# A minibinder for the Salinisphaera DUF2505 domain-containing protein

The target is the DUF2505 domain-containing protein from Salinisphaera.

Target sequence: MKFEETYDFDYPVDVIMTMFGDESYYLRKYERLDGRSAEHIDTTQGKDEFEITVRYGFGTEEMNLPDMIRSRMPKKVDMLQTDRWDLAANKGRIDIDFEKTPANVAIDMRMKDNGGKAQMTLGFNIKVEVPMLGGRVEKAISGPLTRRVWRDLDISNEMAAEYAGK

Starting binder: DDDDDDDESLDDLYDQAVNLEMAMIALLAAAAAAGDDDDDDDDDEEIEEALDDAYETLEAIIRRLEELEEES

Structure prediction before any mutation:
């Protein structure tokens, strides 16, 4: 399943890209977004390249599921997310691996100037390799995934004020 | 009668069952990652329908696997 969305930041592209290349922004953002469930795995920094990997653990017990389904499901699920940026090209990619599942998500990101402020185009690619039902599962994931990404971007837009004052 | 769907279907059914369980886990992960604050009713309904469909398909596959194992 593939689709595109756009997000409008309140700050110029150079401000946003400076933030995306800063490890401390990610570490502070994790506390605001998920705090207790995030584990930093690795960071790689080059001259014009940045990469960071985080594992998110989530509980499933608070979901409103029928008893028959709940008995077959794990109590916790792990999600491995890698953010990669080409800081010279203003392009990025997020890869999300739902560990030990046939589900994979890729999000391609491009930054453009729009009236002096950054506009991000996000290209989502959700793949669930399950015969007959893969497409239905992909569609069901797309809403919750998009909501989480928008929450992340809203936090990022708030944090960008710290980079604009410099 | 040589029906070409008699062979290898056991392995295929087993793989489908495993993949369905893993897909259901991915659905749960996505829902959990989105959070439960100000939930969107449409998203919850789509997840529940996808889980119900996956469960029904899984039960049908398990029943089919049991039939094939009895034939061997």
């Amino acid at each position: 399943m593939k689709f595109e969305e756009t997000y409008d930041f309140d700050y110029p592209v150079d401000v946003i890209m400076t933030m995306f290349g800063d490890e401390s922004y990610y570490l502070r953002k994790y506390e605001r977004l998920d705090g207790r469930s995030a584990e930093h795995i690795d960071t790689t920094q080059g001259k014009d390249e940045f990469e960071i990997t985080v594992r998110y653990g989530f509980g499933t017990e608070e979901m409103n599921l029928p008893d028959m389904i709940r008995s077959r499901m794990p109590k916790k699920v792990d999600m491995l997310q890698t953010d990669r940026w080409d800081l010279a090209a203003n392009k990025g990619r997020i890869d999300i691996d739902f560990e030990k599942t046939p589900a994979n998500v890729a999000i391609d990101m491009r930054m453009k100037d729009n009236g002096g402020k950054a506009q991000m185009t996000l290209g989502f690619n959700i793949k669930v390799e399950v015969p007959m039902l893969g497409g239905r599962v992909e569609k069901a994931i797309s809403g919750p995934l998009t909501r989480r990404v928008w929450r992340d971007l809203d936090i990022s837009n708030e944090m960008a004020a710290e980079y604009a004052g410099k | 009668d040589d029906d070409d769907d008699d062979d290898e279907s056991l392995d295929d059914l087993y793989d489908q069952a495993v993949n369905l369980e893993m897909a259901m886990i991915a659905l749960l992960a996505a829902a959990a990652a989105a959070g439960d604050d100000d939930d969107d009713d449409d998203d919850d309904e789509e997840i529940e329908e996808a889980l119900d469909d996956a469960y029904e398909t899984l039960e049908a596959i398990i029943r089919r696997l049991e039939e094939l194992e009895e034939e061997s």

Every structure and binding outcome here is a computed prediction, with no measurements behind it.

## The first helix and its neighbours

The starting binder, our current lead, is changed by p.Leu27Phe, p.Ala34Val, p.Ile47Val and p.Glu48Gln, and what follows is impaired predicted binding. In the lead, Leu27 rests on target Val137 and Ala140, Ala34 and Ile47 meet target Pro144, and Glu48 grazes target Asn64. The mutant cannot be placed reliably, so its contacts are unknown. Extra bulk at 27 and 34 may crowd the fit.

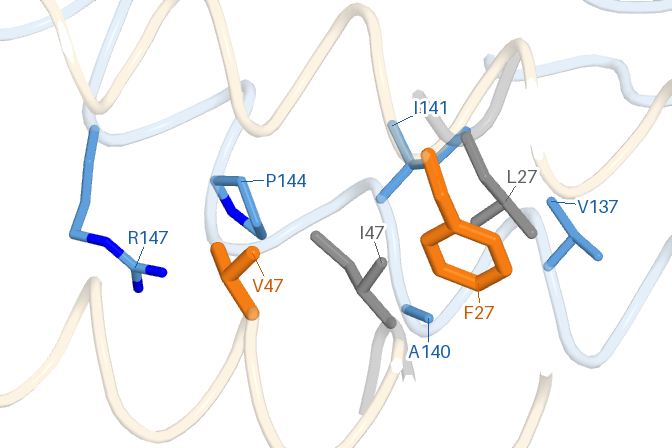
Changes p.Leu27Phe and p.Ile47Val beside target Val137, Ala140 and Pro144, with old side chains gray, new ones orange and target residues blue. Only one of the repeated predictions is pictured each time, with dashes for its possible hydrogen bonds; the text follows the consensus of the predictions, so the two can differ.

Given p.Ala29Asn, p.Ala32Gly and p.Asp36Glu, we would expect diminished binding. Binder Ala29 lies against target Val77 and Phe98, and Ala32 against target Phe58, while the binder's loop residue Asp36 sits near the like-charged target Glu62. No dependable complex emerges. Asparagine brings a polar amide to a greasy surface, and glycine removes a packing methyl group, so either could contribute.

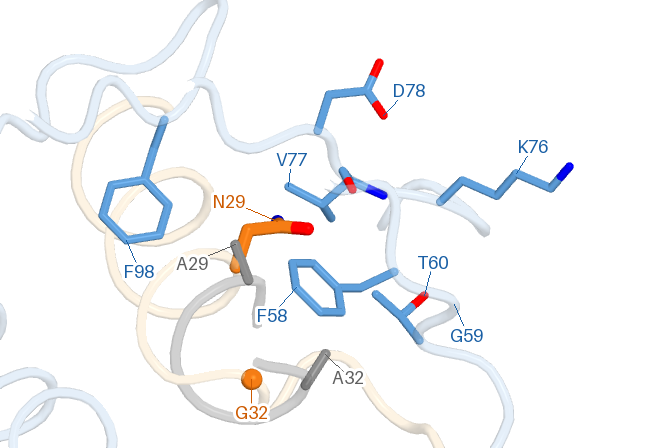
Changes p.Ala29Asn and p.Ala32Gly, laid onto the lead's pose, near target Phe58, Val77 and Phe98.

What p.Met24Trp, p.Ala26Ser, p.Leu28Trp and p.Ala33Leu do is reduce predicted binding. The lead's Met24 touches target Met73, Ala26 meets target Phe98 and Thr101, and Leu28 nestles among target Thr60, Met63, Leu65 and Met73. Binder Ala33 fits against target Phe58, Met79 and Arg148. The mutant's placement is uncertain, but these sites may lack room for the larger side chains.

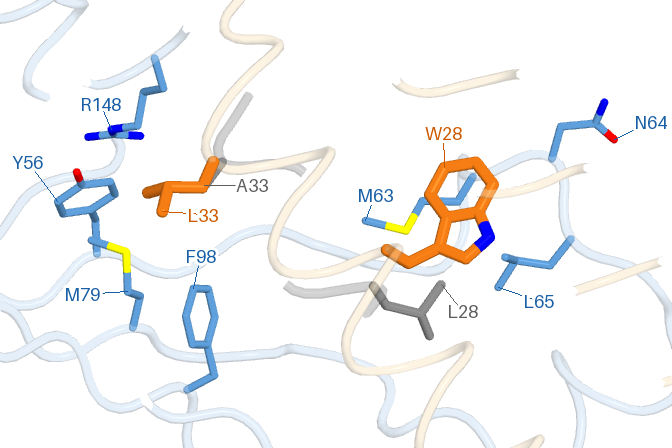
Changes p.Ala33Leu and p.Leu28Trp among target Met63, Leu65, Met79 and Arg148.

The mutant with p.Glu21Pro, p.Ala26Glu, p.Ala29Gln and p.Glu46Pro is modelled as a severely compromised binder, with no trustworthy pose. Proline cannot keep binder Glu21's salt bridge to target Arg72. It also lacks the backbone NH that helices rely on, and here it enters both binder helices. Meanwhile, polar groups replace the alanines facing target Phe98.

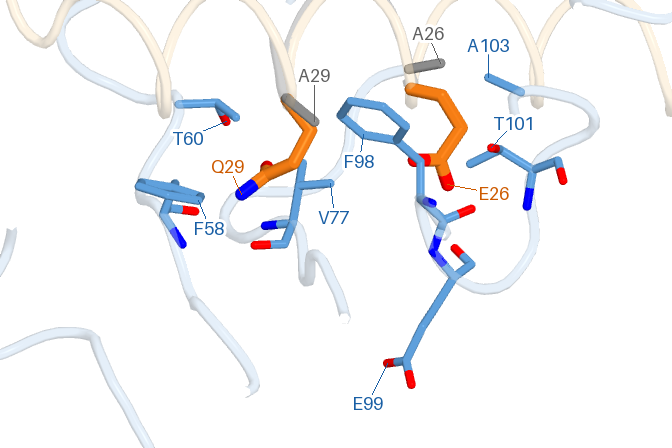
Changes p.Ala26Glu and p.Ala29Gln, laid onto the lead's pose, near target Val77, Phe98 and Thr101.

The lead is next changed by p.Leu20Met, p.Ile25Trp, p.Ala50Asp and p.Glu59Trp, and a large predicted impairment follows. Beforehand, binder Leu20 contacts target Leu133, and Ile25 contacts target Pro74, Val77 and Thr101. On the binder's second helix, Ala50 skims target Arg136 and Ala140, and Glu59 pairs with target Arg72. Tryptophan cannot supply that charge, although without a credible new pose the cause stays open.

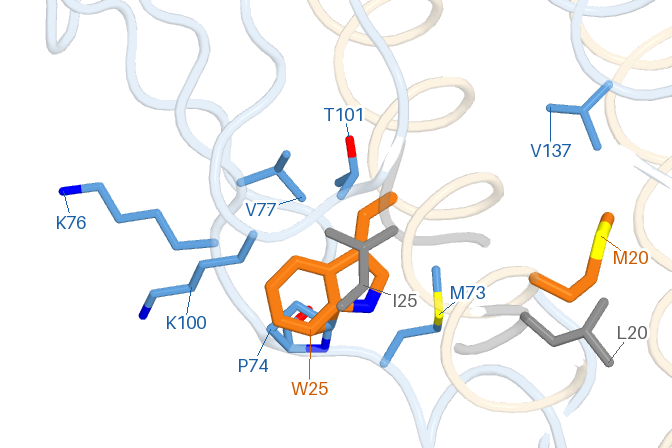
Changes p.Ile25Trp and p.Leu20Met with target Pro74, Val77, Thr101 and Val137.

Given p.Ala26Gly, p.Leu27Val, p.Ile47Leu and p.Glu59Asn, expected binding is greatly diminished, and no clear arrangement results. Glycine removes the methyl facing target Phe98, valine shortens the reach toward target Val137, and asparagine gives up the charge paired with target Arg72. Glycine and valine also form helices less readily. The change at 47 reshapes the side chain facing target Pro144.

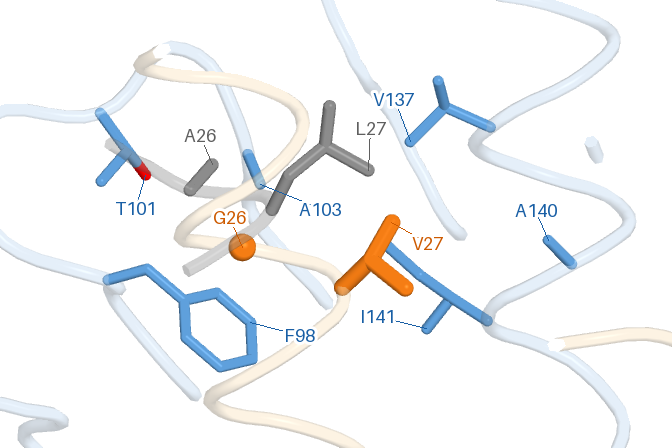
Changes p.Leu27Val and p.Ala26Gly beside target Phe98, Thr101, Val137 and Ala140.

Together, p.Ala30Ser, p.Glu46Gln and p.Ile47Arg reduce modelled binding. In the lead, Ala30 touches target Ile141, Glu46 brushes target Lys139 and Ala140, and Ile47 covers target Pro144. The mutant's contacts are unresolved. Hydroxyl and charged groups are costly to take out of water, which may make them poor partners for this nonpolar patch.

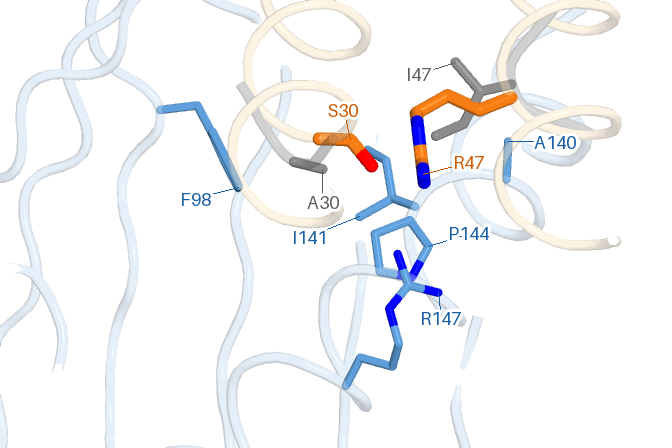
Changes p.Ala30Ser and p.Ile47Arg, laid onto the lead's pose, near target Ile141, Pro144 and Arg147.

The mutant carrying p.Leu20Phe, p.Ala33Ile and p.Glu46Phe is predicted to be a compromised binder and has no convincing placement. Rings replace the side chains near target Leu133 and Lys139. Binder Ala33 lies close enough for its backbone to hydrogen-bond with target Arg148, so a branched isoleucine might push the helix away.

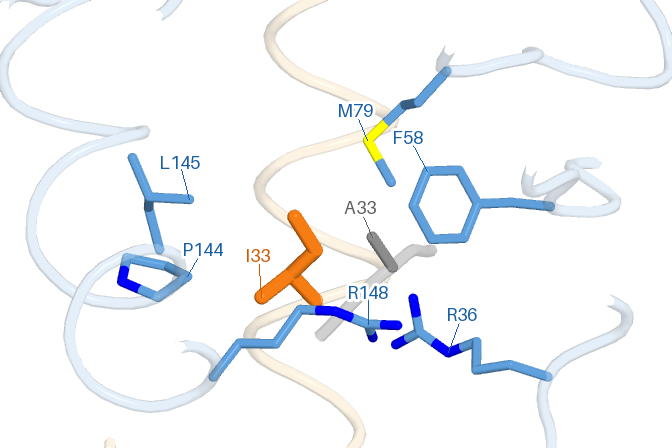
Change p.Ala33Ile among target Phe58, Met79, Leu145 and Arg148.

## Position 25 and the connecting loop

The binder is changed by p.Ile25Lys, p.Asp36Glu and p.Ile62Glu, and what follows is a large predicted enhancement. This mutant becomes the current lead. Where binder Ile62 only grazes target Arg72, Glu62 forms a salt bridge. Glu36 lightly touches target Arg151, and the old like-charge encounter with the target's own Glu62 is gone. Lys25 keeps contact with target Thr101 but leaves Pro74 and Val77; its hydrocarbon stem can pack while its charged tip may stay in water.

Elsewhere, binder Asn19, Ala23 and Ala26 gain target Pro131, Leu133 and Pro102 respectively, while binder Leu27, Leu28 and Ala32 lose target Ala140, Leu65 and Phe58. Better charge matching is a plausible explanation, but no single change can take the credit.

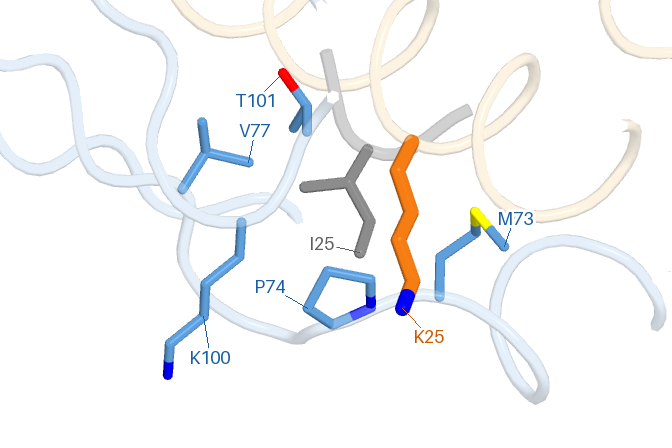
Change p.Ile25Lys beside target Pro74, Val77 and Thr101.

Given p.Met22Ile, p.Asp44Glu and p.Ala50Gly, we would expect much weaker binding than the new lead's. There, Met22 lies on target Pro102 and Val130, Asp44 pairs with target Arg147, and Ala50 skims target Arg136 and Ala140. The mutant yields no reliable complex. Its charges are preserved, so altered shape or a helix loosened by glycine may be responsible.

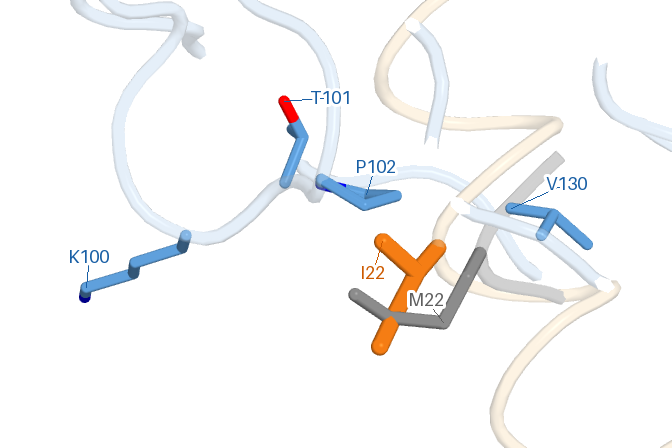
Change p.Met22Ile near target Thr101, Pro102 and Val130.

What p.Lys25Ile, p.Ala33Met, p.Asp37Glu and p.Tyr55Phe do is reduce computed binding. The restored Ile25 adds target Met73 and Pro74, Met33 adds packing against target Met79 and Arg148, and Phe55 keeps tyrosine's partners, target Met68, Ile69 and Arg72. However, Glu37 loses aspartate's salt bridge to target Arg147, the backbone hydrogen bond at 33 moves from target Arg148 to Arg151, and the recent gains at binder 19, 23 and 26 disappear. More local packing need not mean a better interface.

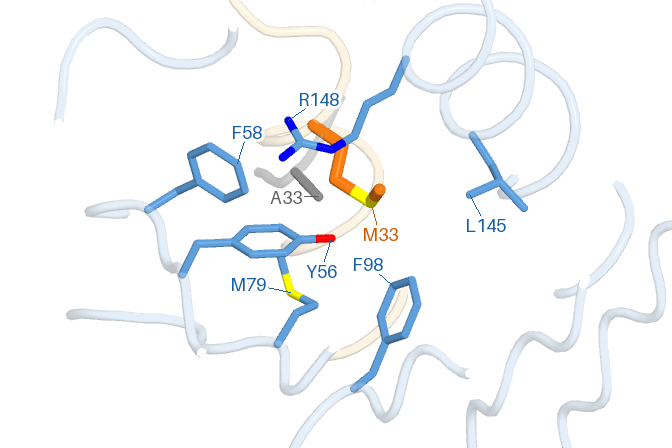
Change p.Ala33Met among target Phe58, Met79, Phe98 and Arg148.

The mutant with p.Leu28Val, p.Ala29Arg, p.Ala32Ser and p.Glu36Arg is modelled as a far poorer binder, its position undetermined. The lead's Leu28 spans target Thr60, Met63, Met73, Pro74 and Val77, which valine may be too short to do. Arginine and serine bring polarity where binder alanines meet target Val77, and Arg36 could repel target Arg151.

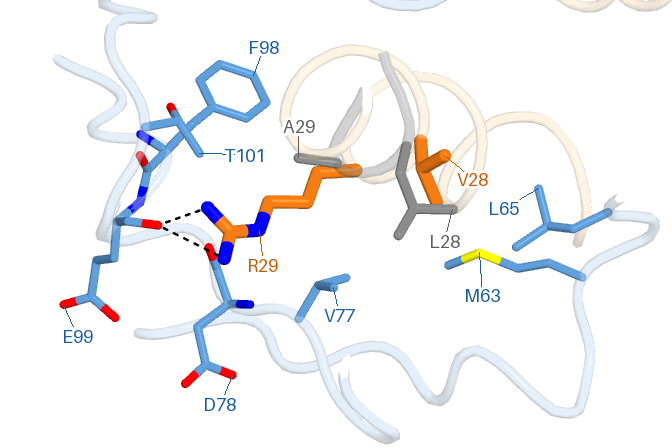
Changes p.Ala29Arg and p.Leu28Val with target Met63, Val77 and Phe98.

The lead is changed by p.Lys25Leu, p.Ala30Gly and p.Asp37Ser, and a steep predicted loss follows, without a dependable pose. Leucine replaces the lysine on target Thr101, glycine deletes the methyl against target Ile141 and Leu145, and serine cannot form a salt bridge with target Arg147. Lost packing and lost charge may both matter.

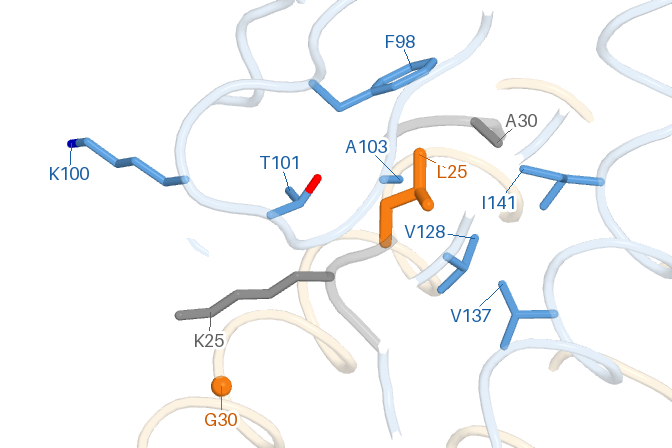
Changes p.Lys25Leu and p.Ala30Gly near target Phe98, Thr101 and Ile141.

Given p.Met22Ile, p.Lys25Thr and p.Asp37Trp, expected binding is diminished. Binder Ile22 keeps target Pro102 but loses Val130, while Thr25 touches target Pro74 as well as Thr101. Trp37 abandons target Arg147 for Met63, Asn64 and Leu65, hydrogen-bonding to the Asn64 backbone. These new contacts apparently do not repay the losses.

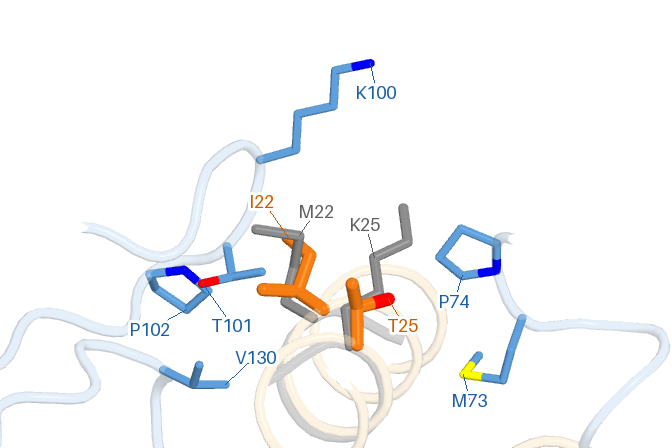
Changes p.Lys25Thr and p.Met22Ile beside target Pro74, Thr101, Pro102 and Val130.

## The second helix and its neighbours

What p.Asp37Asn, p.Ile47Leu, p.Glu56Arg and p.Thr57Arg do is boost predicted binding, and all carry forward into the current lead. Binder Asn37 still lies against target Arg147, without the salt bridge. Leu47 keeps target Pro144 but releases Ala140 and Ile141. Position 56 has no steady partner before or after, and Arg57 newly grazes target Leu133. Elsewhere, binder Ala32 gains target Phe58 and Met63, and Glu46 gains target Lys139.

The changed residues' own contacts do not explain the gain. Notice that p.Ile47Leu also appears in an earlier, much poorer mutant: a group's outcome is no verdict on each member.

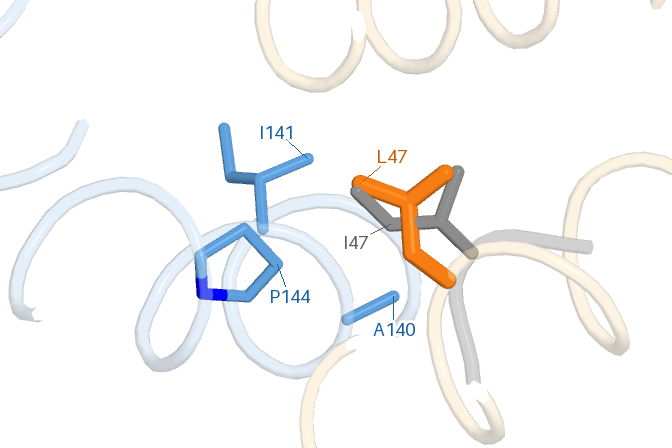
Change p.Ile47Leu beside target Ala140, Ile141 and Pro144.

The mutant with p.Leu20Gln, p.Lys25Phe, p.Glu49Tyr and p.Tyr55Phe is predicted to be severely compromised, and it sits differently on the target. Binder residue 20 moves from target Leu133 to Pro144, and 25 from target Thr101 to Phe58, Met63, Val77 and Phe98. Binder residue 55 leaves target Met68, Ile69 and Arg72 for Arg136, Val137 and Ala140, while 49 loses its light touch on target Arg136. The new ring at 25 may favor the hydrophobic patch at the expense of the original fit.

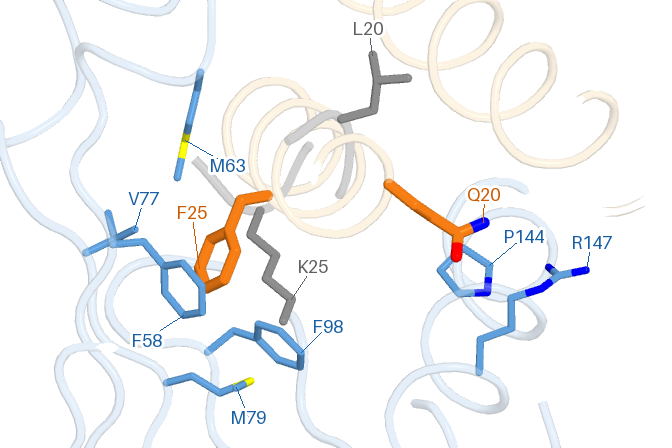
Changes p.Lys25Phe and p.Leu20Gln near target Phe58, Phe98 and Pro144, with the old binder laid onto the new pose.

## The first helix beside the target's loops

The binder is changed by p.Glu21Val, p.Ala23Arg, p.Lys25Gln and p.Ala34Lys, and a large computed impairment follows, with no credible placement. Valine forfeits the salt bridge to target Arg72, and glutamine replaces the lysine on target Thr101. Long, positive side chains probably fit badly where binder Ala23 meets target Leu133, and where Ala34 meets target Pro144 and hydrogen-bonds through its backbone to Arg151.

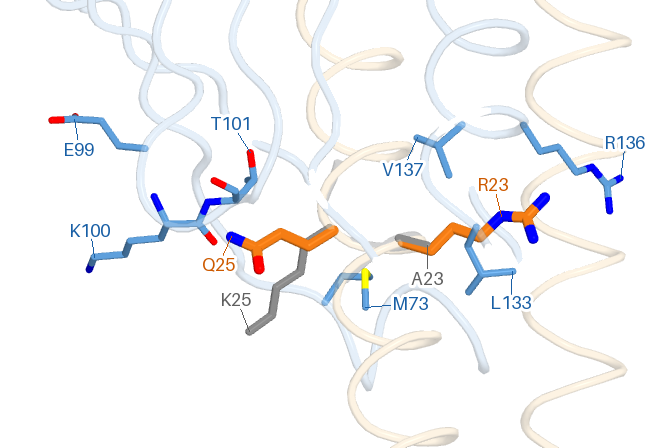
Changes p.Lys25Gln and p.Ala23Arg, laid onto the lead's pose, near target Thr101, Leu133 and Arg136.

Given p.Asn19Asp, p.Met22Ser and p.Ala32Gly, we would expect diminished binding. Binder Asp19 keeps target Val130 but loses Pro131, and Ser22 keeps target Pro102 but loses Val130. Gly32 only brushes target Phe58 and Met63, whereas alanine packs against both and Val77. Thinner packing is a reasonable explanation.

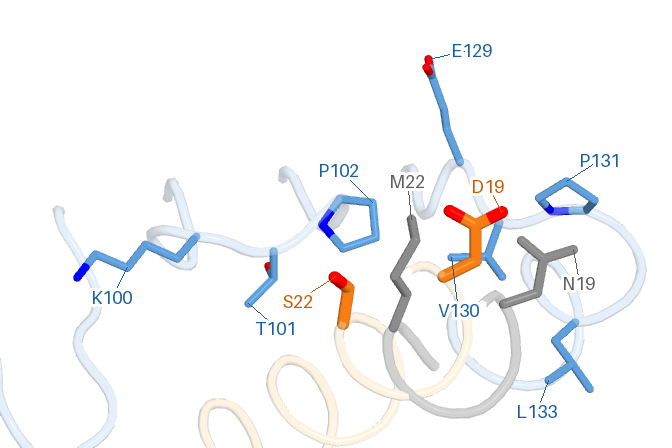
Changes p.Met22Ser and p.Asn19Asp beside target Pro102, Val130 and Pro131.

Together, p.Asp6Pro, p.Asn19Asp and p.Ala32Gly sharply reduce predicted binding. This time Asp19 keeps target Pro131 and loses Val130, Gly32 again makes only glancing contact, and binder Glu21 loses its salt bridge to target Arg72. Binder position 6 has no steady partner in either form, though proline might disturb the first helix. Met22 is also retained here, so comparison with the previous mutant does not isolate the proline.

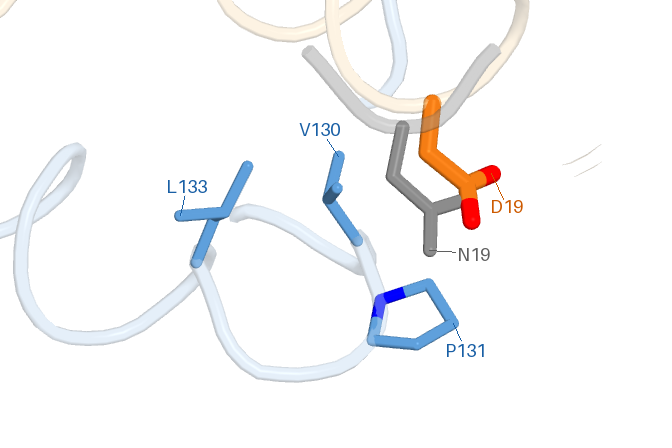
Change p.Asn19Asp near target Val130, Pro131 and Leu133.

## The whole interface

The best design carries p.Ile25Lys, p.Asp36Glu, p.Asp37Asn, p.Ile47Leu, p.Glu56Arg, p.Thr57Arg and p.Ile62Glu. Its interface is confidently modelled, and its predicted binding is far better than the starting binder's.

Final binder: DDDDDDDESLDDLYDQAVNLEMAMKALLAAAAAAGENDDDDDDDEELEEALDDAYRRLEAIERRLEELEEES

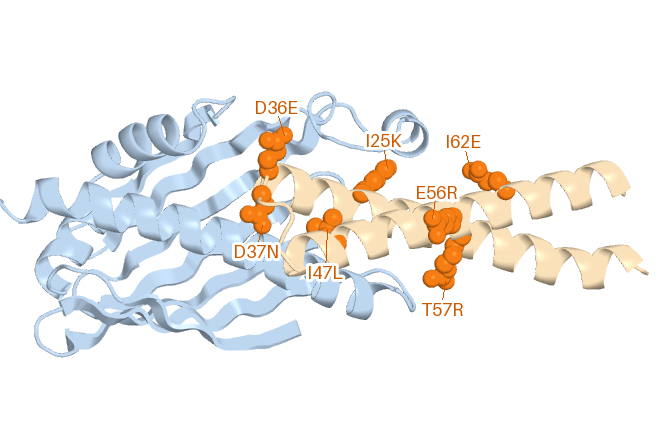
The final complex, with the target pale blue, the binder pale orange and side chains that differ from the start as orange spheres.

What does this target want? Because the changes come in groups, each preference is an inference. The predictions favor a first helix with small, nonpolar alanines at 23, 26, 29, 30, 32, 33 and 34, letting it lie close to target Phe58, Val77, Phe98 and Ile141. Longer hydrophobic side chains at binder 20, 22, 24, 27 and 28 surround that face, with asparagine at 19 and lysine at 25. On the second helix, Leu47 covers target Pro144, and Tyr55 covers target Met68 and Ile69.

Around this core, the predictions favor acids facing the target's arginines: binder Glu21 and Glu62 with Arg72, binder Asp41 and Asp44 with Arg147, and binder Asp53 with Arg136. They disfavor bulky, polar or glycine replacements on the alanine face, prolines within the helices, and shorter side chains at binder 22, 27 and 28.